Scientist: The target is Activator of Hsp90 ATPase homologue 1/2-like C-terminal domain-containing protein, and the sequence used, which may be one domain of it, is: MSDYGVVTSPASLCFTRILPASVERVWAFLTESDKRGLWLASGDMELREGGGVTLRFVHADLSSVAEPTPEPYKPYENGVTTHGVITRCEPPRLLAFTWGGSQGQPSEVTFELSPQGDGTRLVLTHRKLASRADMIDVAGGWHTHLGVLSARLAGREPGPFWSALLRWETDYQARIPAQ
The binder is a 75-residue minibinder, and its starting sequence is: MTKEEFLKFLKEHEGEFLEVFEKYDPLAKEHYLELKEASESPEEFYKLFVAFLELQFRKGSEEFIEAVKDILKKA

Here is the predicted structure of the unmutated complex.
């Protein structure tokens, strides 16, 4: 199974990862502010349909080495906070929430967890993406962040975050067809 | 511009690209060098570097994009 996200429609992507932790531990890394902050973003989640989601991204904190911030990301160098709404929550196996705030039509990310061997199969679906540009951006981002998640759960250092992000964004720009 | 024409252009102007990257985005310079080293063929390098430039044109600051465009106008 490839670690690459798959375009499943003009507006949707799907990632599948096998993680070296129990479903309950992976769930904690999705839903608890401090644990989610180790690979994605800290912030509160009200774990019920309609509940609020706050995500505070500090990308430099996800890197095992210091790196200069890439030019396009300099405005977010000291952090960026986003908000969403829980659309589905069935602990410990299903979490979905809106992505991109309230401007226009938000996209939606869904995490589905199931046991696989001694670990967990995680399926991430991101749908209602507004454009190819948005698809490339979230594909690069999810590929990189899921790599940090896997490293954290395995007790390994995640590596240089920004370099990985540039690599994956470039790969997805090349892979996802131009209109 | 054809792939072959671009690769020749890049060989002739690589130093100028590296200077612009170093000035505006030192990590972009490192990324360029990694793409060049890691690519299995000139075709793969072309595809990945063009993809990287397309990302920069969409996401980069006006000053960075203008500097890159000034090099490309020499083609």
């Amino acid at each position: 199974m490839s670690d690459y996200g798959v375009v499943t429609s003009p507006a949707s992507l799907c990632f599948t990862r096998i993680l070296p932790a129990s479903v309950e531990r992976v769930w904690a890394f999705l839903t608890e502010s401090d644990k989610r902050g180790l690979w994605l973003a800290s912030g509160d989640m009200e774990l019920r349909e309609g509940g609020g989601v706050t995500l505070r991204f500090v990308h430099a904190d996800l890197s095992s080495v210091a790196e200069p911030t890439p030019e396009p990301y300099k405005p977010y160098e000291n952090g960026v906070t986003t908000h969403g709404v829980i659309t589905r929550c069935e602990p410990p196996r299903l979490l979905a929430f809106t992505w991109g705030g309230s401007q226009g039509q938000p996209s939606e990310v869904t995490f589905e967890l199931s046991p696989q061997g001694d670990g967990t199969r995680l399926v991430l679906t991101h749908r209602k993406l507004a454009s190819r540009a948005d698809m490339i951006d979230v594909a690069g981002g999810w590929h990189t962040h899921l790599g940090v998640l896997s490293a954290r759960l395995a007790g390994r250092e995640p590596g240089p975050f920004w370099s990985a992000l540039l690599r994956w964004e470039t790969d997805y720009q090349a892979r996802i067809p131009a209109q | 511009m054809t792939k072959e024409e671009f690769l020749k252009f890049l060989k002739e102007h690589e130093g100028e690209f590296l200077e612009v990257f170093e000035k505006y985005d030192p990590l972009a310079k490192e990324h360029y060098l990694e793409l060049k080293e890691a690519s299995e063929s000139p075709e793969e390098f072309y595809k990945l570097f063009v993809a990287f430039l397309e990302l920069q044109f969409r996401k980069g600051s006006e000053e960075f994009i203008e500097a890159v465009k000034d090099i490309l106008k020499k083609a």
All the structures and binding outcomes we discuss come from a structure prediction model, not from measurement. The first variant has histidine in place of Lys59, in the binder's third helix. How does it compare with the starting design?

Colleague: It is a much poorer predicted binder, so the starting design stays the baseline. Lys59 lies against the target's Pro72 and Tyr73, hydrogen-bonds to Tyr73, and forms salt bridges with the target's Asp137 and Glu169. With His59 the model no longer settles on a reliable placement, so no replacement contacts can be read. A likely reason is that histidine is shorter than lysine and mostly uncharged at neutral pH, a weak substitute beside two acidic residues.

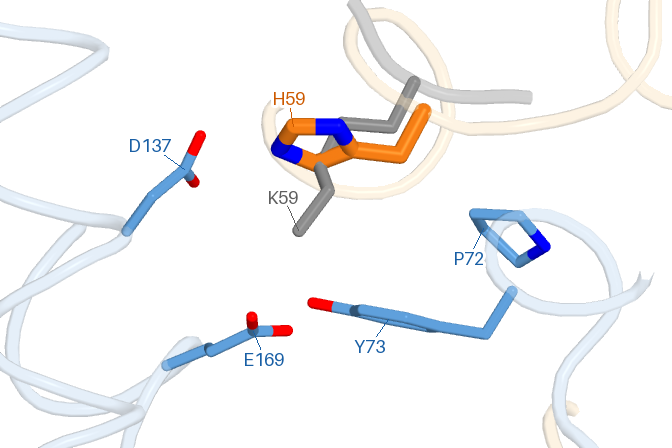
Histidine in place of the binder's Lys59, laid onto the earlier design's pose, with the old side chain in gray, the new one in orange and the target's Pro72, Tyr73, Asp137 and Glu169 in blue. The close-ups each come from a single predicted structure, whose polar contacts are dashed; the text follows the consensus of the predictions, so the two can differ.

Scientist: Next, leucine in place of His31, in the second helix. What does that mutation do?

Colleague: It is predicted to improve binding, and this variant becomes the baseline. His31 touches the target's Leu166 and Arg167 and hydrogen-bonds to Thr170. Leu31 gives up that hydrogen bond but keeps both packing contacts. Nearby, the binder's Leu27 gains contact with the target's Glu67, while Leu48 loses its contact with Thr170. Ser61 gives up a backbone hydrogen bond to the target's Glu71 and packs against that residue instead. The gain probably reflects a nonpolar side chain suiting the surface beside Leu166 better than a polar one.

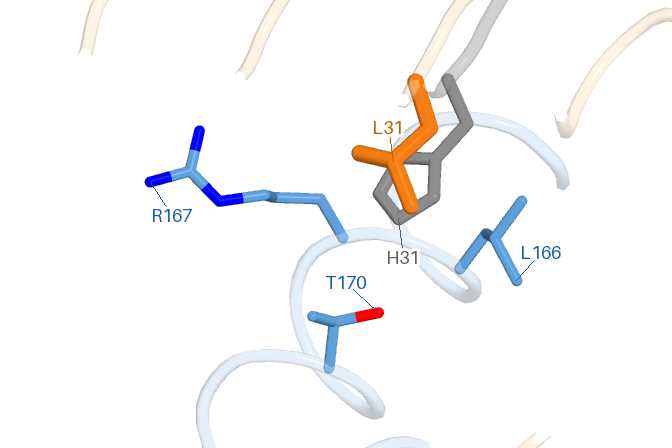
Leucine in place of the binder's His31, with the target's Leu166, Arg167 and Thr170.

Scientist: Staying in the second helix, what about isoleucine in place of Leu35?

Colleague: Predicted affinity decreases sharply, and the baseline keeps Leu35. That leucine packs against the target's Arg167; with Ile35, the model gives no dependable binding arrangement. Isoleucine is as nonpolar as leucine and the same size, differing only in where it branches. The one known contact doesn't explain so large a drop.

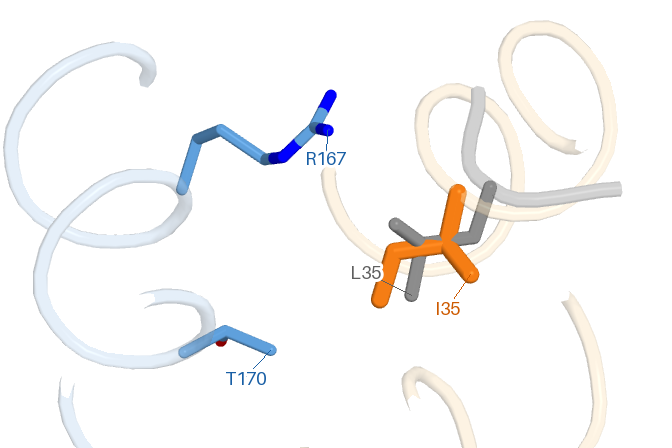
Isoleucine in place of the binder's Leu35, laid onto the earlier design's pose, with the target's Arg167 and Thr170.

Scientist: Back to position 59, this time with arginine in place of Lys59. The positive charge is kept. Is that enough?

Colleague: Not by this prediction: the variant is a much poorer predicted binder, and Lys59 stays. The baseline's lysine still has its contacts with Pro72 and Tyr73 and its salt bridges with Asp137 and Glu169. None can be confirmed for Arg59, because its placement is too uncertain. Charge alone therefore doesn't seem to satisfy this site; arginine's bulkier charged group may fit less well.

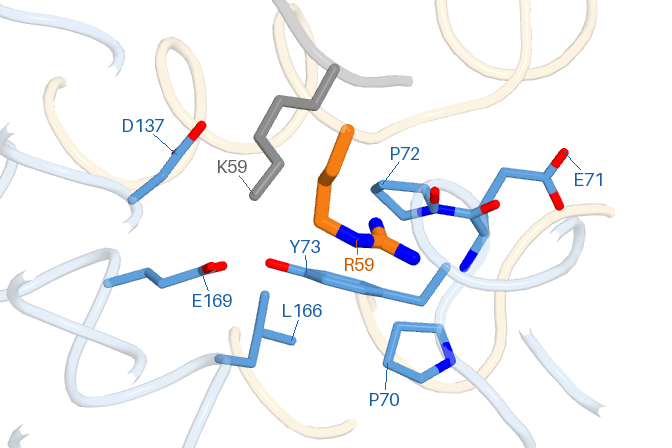
Arginine in place of the binder's Lys59, laid onto the earlier design's pose, with the target's Pro70, Glu71, Pro72, Tyr73, Asp137, Leu166 and Glu169.

Scientist: The neighbouring residue is in the loop after that helix. What happens with isoleucine in place of Gly60?

Colleague: The mutation is predicted to impair binding severely, and the baseline is unchanged. Gly60 makes only a slight contact with the target's Pro72, yet with Ile60 the model loses confidence in the whole placement. Glycine has no side chain beyond a hydrogen, so a bulky nonpolar group may simply be too much for this spot.

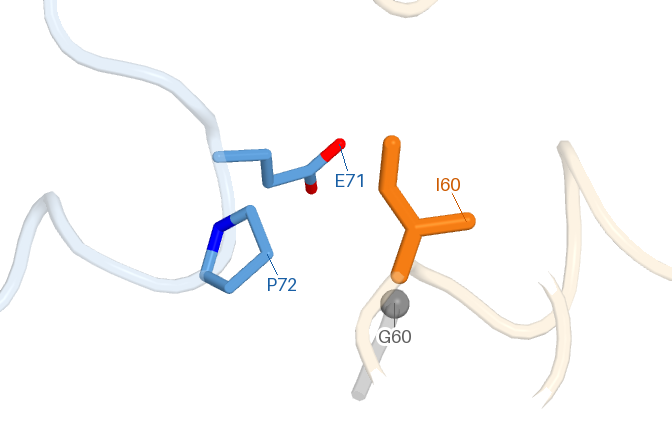
Isoleucine in place of the binder's Gly60, with the target's Glu71 and Pro72.

Scientist: Now the middle of the third helix: glutamine in place of Ala51?

Colleague: That variant is a much poorer predicted binder, so Ala51 remains. The alanine rests against the target's Gln173 and Ala174. Gln51 has no trustworthy pose from which to read new contacts. The likely problem is size: glutamine is considerably longer than alanine, and polar as well, where a small side chain already sits against the target.

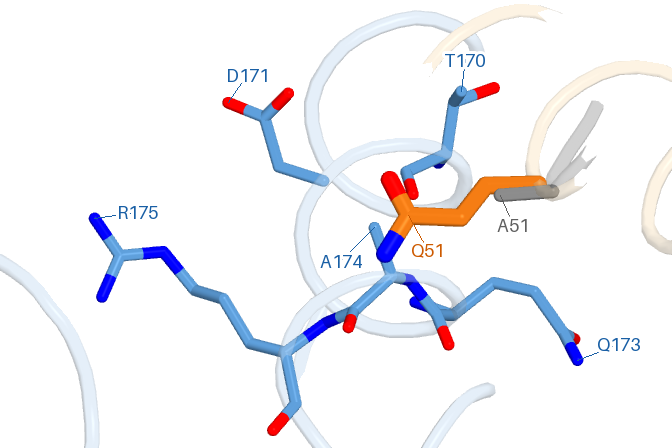
Glutamine in place of the binder's Ala51, laid onto the earlier design's pose, with the target's Thr170, Asp171, Gln173, Ala174 and Arg175.

Scientist: Position 35 again, with methionine in place of Leu35. Does a more flexible nonpolar side chain fare differently from isoleucine?

Colleague: No, predicted affinity again falls steeply, and the baseline holds on to Leu35. Its contact with the target's Arg167 can't be confirmed for Met35, whose binding position the model leaves unresolved. Since methionine is also nonpolar and similar in size, losing greasiness can't be the reason. The contacts leave this sensitivity unexplained.

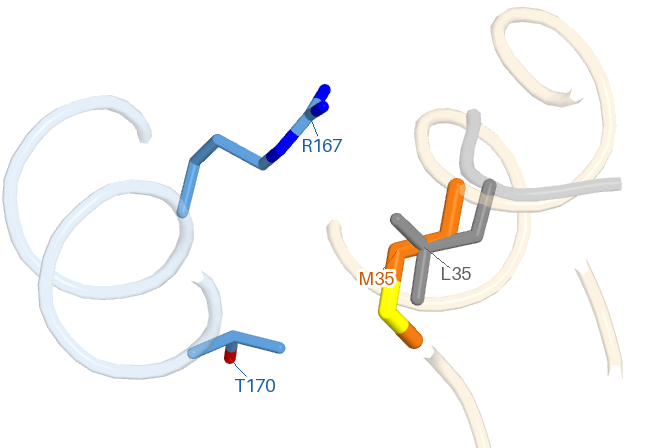
Methionine in place of the binder's Leu35, laid onto the earlier design's pose, with the target's Arg167 and Thr170.

Scientist: What does phenylalanine do in place of Leu55, in the third helix?

Colleague: It is predicted to impair binding badly, so Leu55 is retained. Here the contacts can be compared. Leu55 packs on the target's Glu169, and Phe55 touches Glu169, Ile136 and Gln173. Elsewhere, though, the binder's Glu54 loses its hydrogen bond to Gln173, and Lys59 loses both its hydrogen bond to Tyr73 and its packing there. The larger aromatic ring probably gains its own contacts at the expense of its neighbours'.

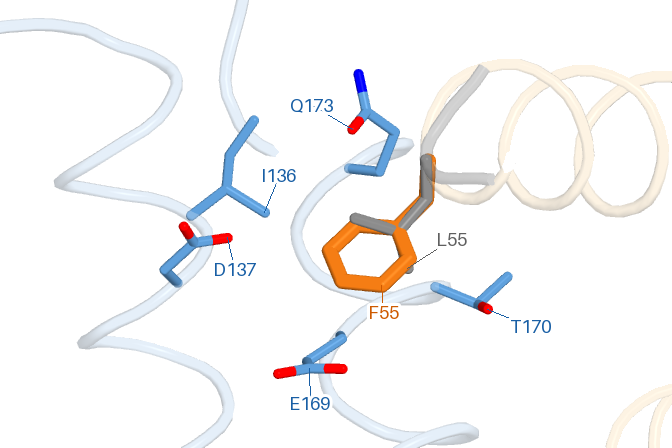
Phenylalanine in place of the binder's Leu55, with the target's Ile136, Asp137, Glu169, Thr170 and Gln173.

Scientist: And the opposite direction at that position, serine in place of Leu55?

Colleague: It too is a much poorer predicted binder, and the baseline doesn't move. Leucine's packing on Glu169 has no readable counterpart, as the model can't place the Ser55 variant with any certainty. Serine is small and polar, so it probably offers too little nonpolar surface. Taken with phenylalanine, this suggests that position 55 wants a nonpolar side chain of intermediate size.

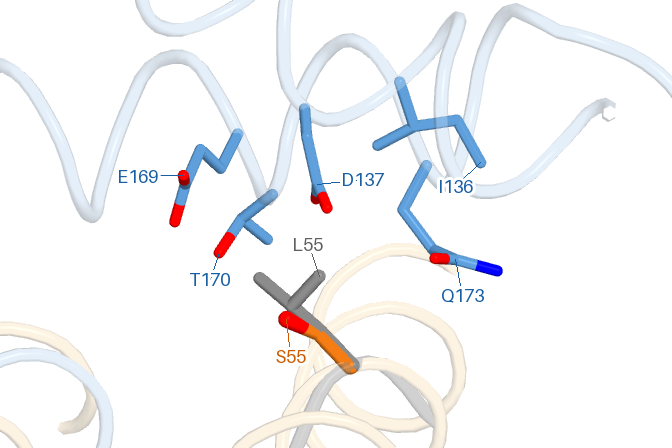
Serine in place of the binder's Leu55, laid onto the earlier design's pose, with the target's Ile136, Asp137, Glu169, Thr170 and Gln173.

Scientist: Lys59 sits near a tyrosine and a proline on the target. How does tyrosine in place of Lys59 do?

Colleague: Predicted affinity decreases greatly, and Lys59 is kept. An aromatic side chain could in principle pack near Pro72 and Tyr73, but the model finds no reliable pose that shows it doing so. Tyrosine carries no positive charge, so it can't replace the salt bridges with Asp137 and Glu169, which is the probable cost.

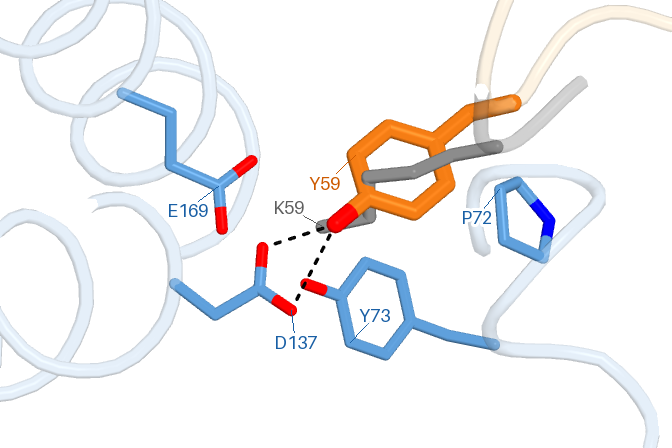
Tyrosine in place of the binder's Lys59, with the target's Pro72, Tyr73, Asp137 and Glu169.

Scientist: Moving to the loop before the second helix, what about tryptophan in place of Asp25?

Colleague: This mutation is predicted to impair binding strongly, leaving the baseline as it was. Asp25 packs on the target's Pro70 and Glu71, and its side chain hydrogen-bonds to the backbone of Glu71. For Trp25 the predicted placement is too unsure to show any contacts. Tryptophan is far larger and lacks the carboxylate, so it probably can't reproduce aspartate's compact, polar role.

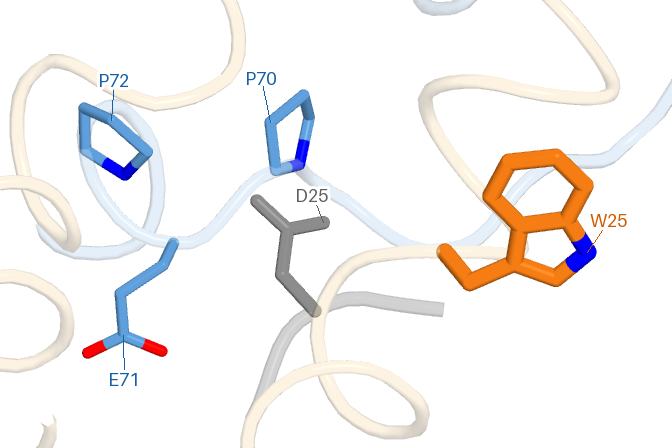
Tryptophan in place of the binder's Asp25, laid onto the earlier design's pose, with the target's Pro70, Glu71 and Pro72.

Scientist: Position 60 once more, now with serine in place of Gly60?

Colleague: The variant is a better predicted binder and becomes the new baseline, carrying both Leu31 and Ser60. Where Gly60 only grazes Pro72, Ser60 forms a hydrogen bond with the target's Glu71. Next to it, Ser61 regains its backbone hydrogen bond to Glu71 while losing its packing there. A small hydroxyl-bearing side chain appears to suit this acidic neighbour, in contrast to bulky, nonpolar isoleucine.

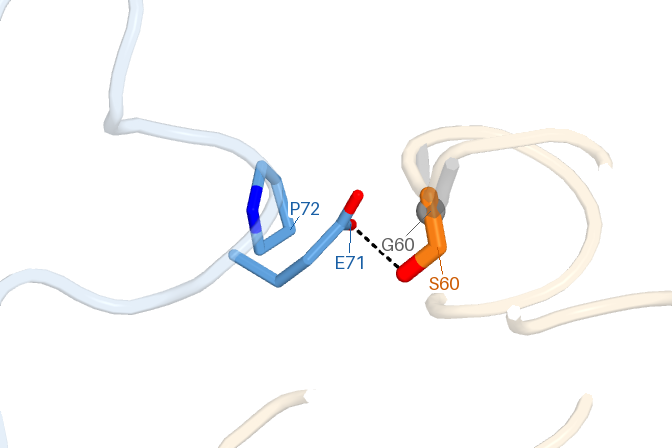
Serine in place of the binder's Gly60, with the target's Glu71 and Pro72.

Scientist: Next is a residue in the loop between the second and third helices: lysine in place of Glu40?

Colleague: Predicted affinity drops a long way, so Glu40 stays. That is hard to account for, because Glu40 has no lasting contact with the target, and the Lys40 variant has no dependable pose to examine. The mutation reverses a charge, but the contacts don't show why that should matter here.

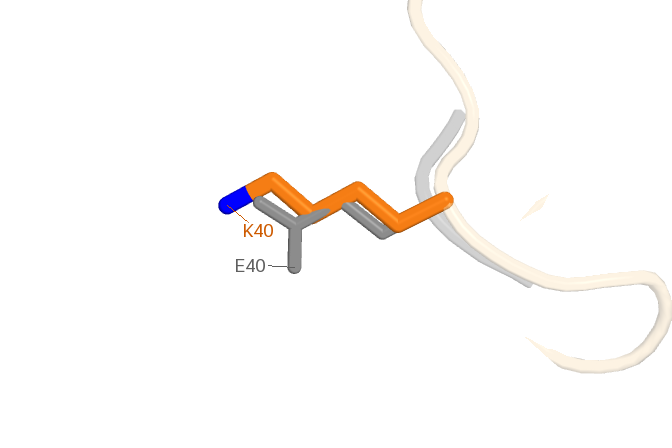
Lysine in place of the binder's Glu40, laid onto the earlier design's pose, with no target residue close enough to be drawn.

Scientist: The same charge reversal at the start of the fourth helix, then: lysine in place of Glu62?

Colleague: This one leaves predicted affinity essentially unchanged, and the mutation isn't carried forward. Neither Glu62 nor Lys62 holds a steady contact with the target. That fits a position outside the interface, where the side chain's charge has little to act on.

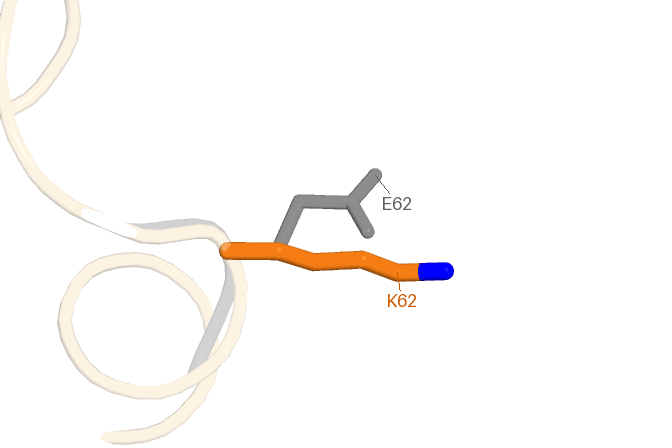
Lysine in place of the binder's Glu62, with no target residue close enough to be drawn.

Scientist: And in the first helix, glutamate in place of Lys11?

Colleague: Again there is no meaningful difference in predicted binding, and the baseline keeps Lys11. Both the old and the new side chain lack a stable target contact, so the charge swap probably goes unnoticed by the target.

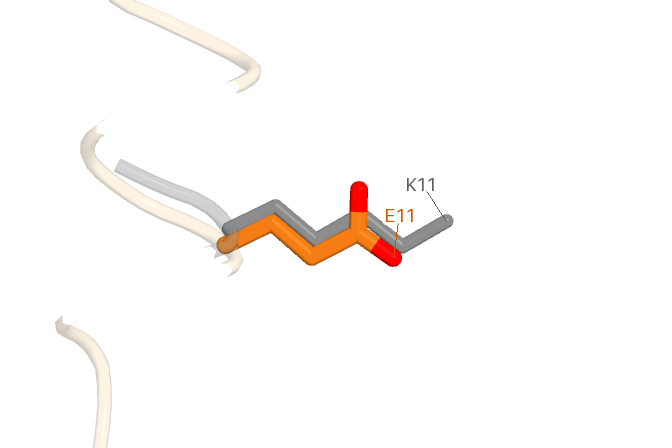
Glutamate in place of the binder's Lys11, with no target residue close enough to be drawn.

Scientist: What about phenylalanine in place of Lys59?

Colleague: It is a much poorer predicted binder, and the baseline stands. Lys59 still combines packing on Pro72 and Tyr73, a hydrogen bond to Tyr73, and salt bridges with Asp137 and Glu169. Phe59 yields no settled pose. Being nonpolar and uncharged, it can't make those salt bridges, which probably accounts for at least part of the loss.

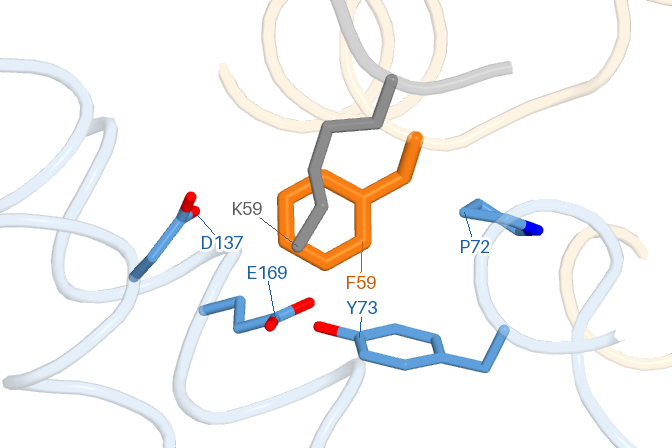
Phenylalanine in place of the binder's Lys59, laid onto the earlier design's pose, with the target's Pro72, Tyr73, Asp137 and Glu169.

Scientist: Which design is the overall best, and how far has it come?

Colleague: The best is the variant with leucine in place of His31 and serine in place of Gly60. It is a much better predicted binder than the starting design, and its interface is predicted with confidence. Its sequence is: MTKEEFLKFLKEHEGEFLEVFEKYDPLAKELYLELKEASESPEEFYKLFVAFLELQFRKSSEEFIEAVKDILKKA

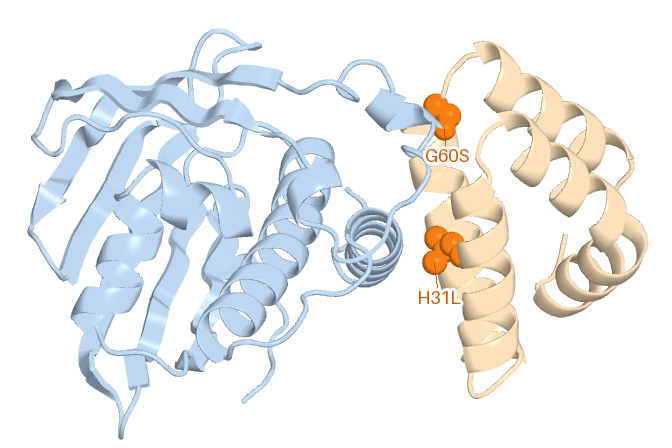
The whole final complex, with the target in pale blue, the binder in pale orange, and the side chains that differ from the start as orange spheres.

Scientist: So what does this target want from a binder?

Colleague: The predictions favor a lysine at position 59, reaching the target's Pro72 and Tyr73 while pairing with Asp137 and Glu169. Histidine, arginine, tyrosine and phenylalanine all fare much worse there, so neither charge nor aromaticity alone is enough. Arg58 adds a salt bridge with Asp137, though no mutation tests it.

Around the target's Leu166 and Arg167, nonpolar side chains are favored. Leucine beats histidine at position 31, even at the cost of a hydrogen bond. At position 35 leucine is best kept: isoleucine and methionine both fail in prediction, for reasons the contacts don't reveal. Leu27, untested, covers Glu67, Pro68, Pro70 and Trp162.

Along the third helix, size matters. Position 51 favors small alanine over glutamine against Gln173 and Ala174. Position 55 favors leucine over both larger phenylalanine and smaller, polar serine. Glu54 also holds Gln173, and the phenylalanine result warns that a bigger neighbour can cost such contacts.

Near Glu71, compact polar residues do well. Asp25 is preferred to tryptophan, and at position 60 serine is preferred to glycine, with isoleucine far worse. Ser61 adds hydrogen bonds of its own.

Away from the interface, charge swaps at positions 11 and 62 make little difference, but Glu40 is a caution: lacking a target contact doesn't make a residue safe to change. Overall, the predictions favor keeping the lysine and the close-fitting small and nonpolar residues, adding modest polar groups near Glu71, and avoiding bulk where the fit is already tight.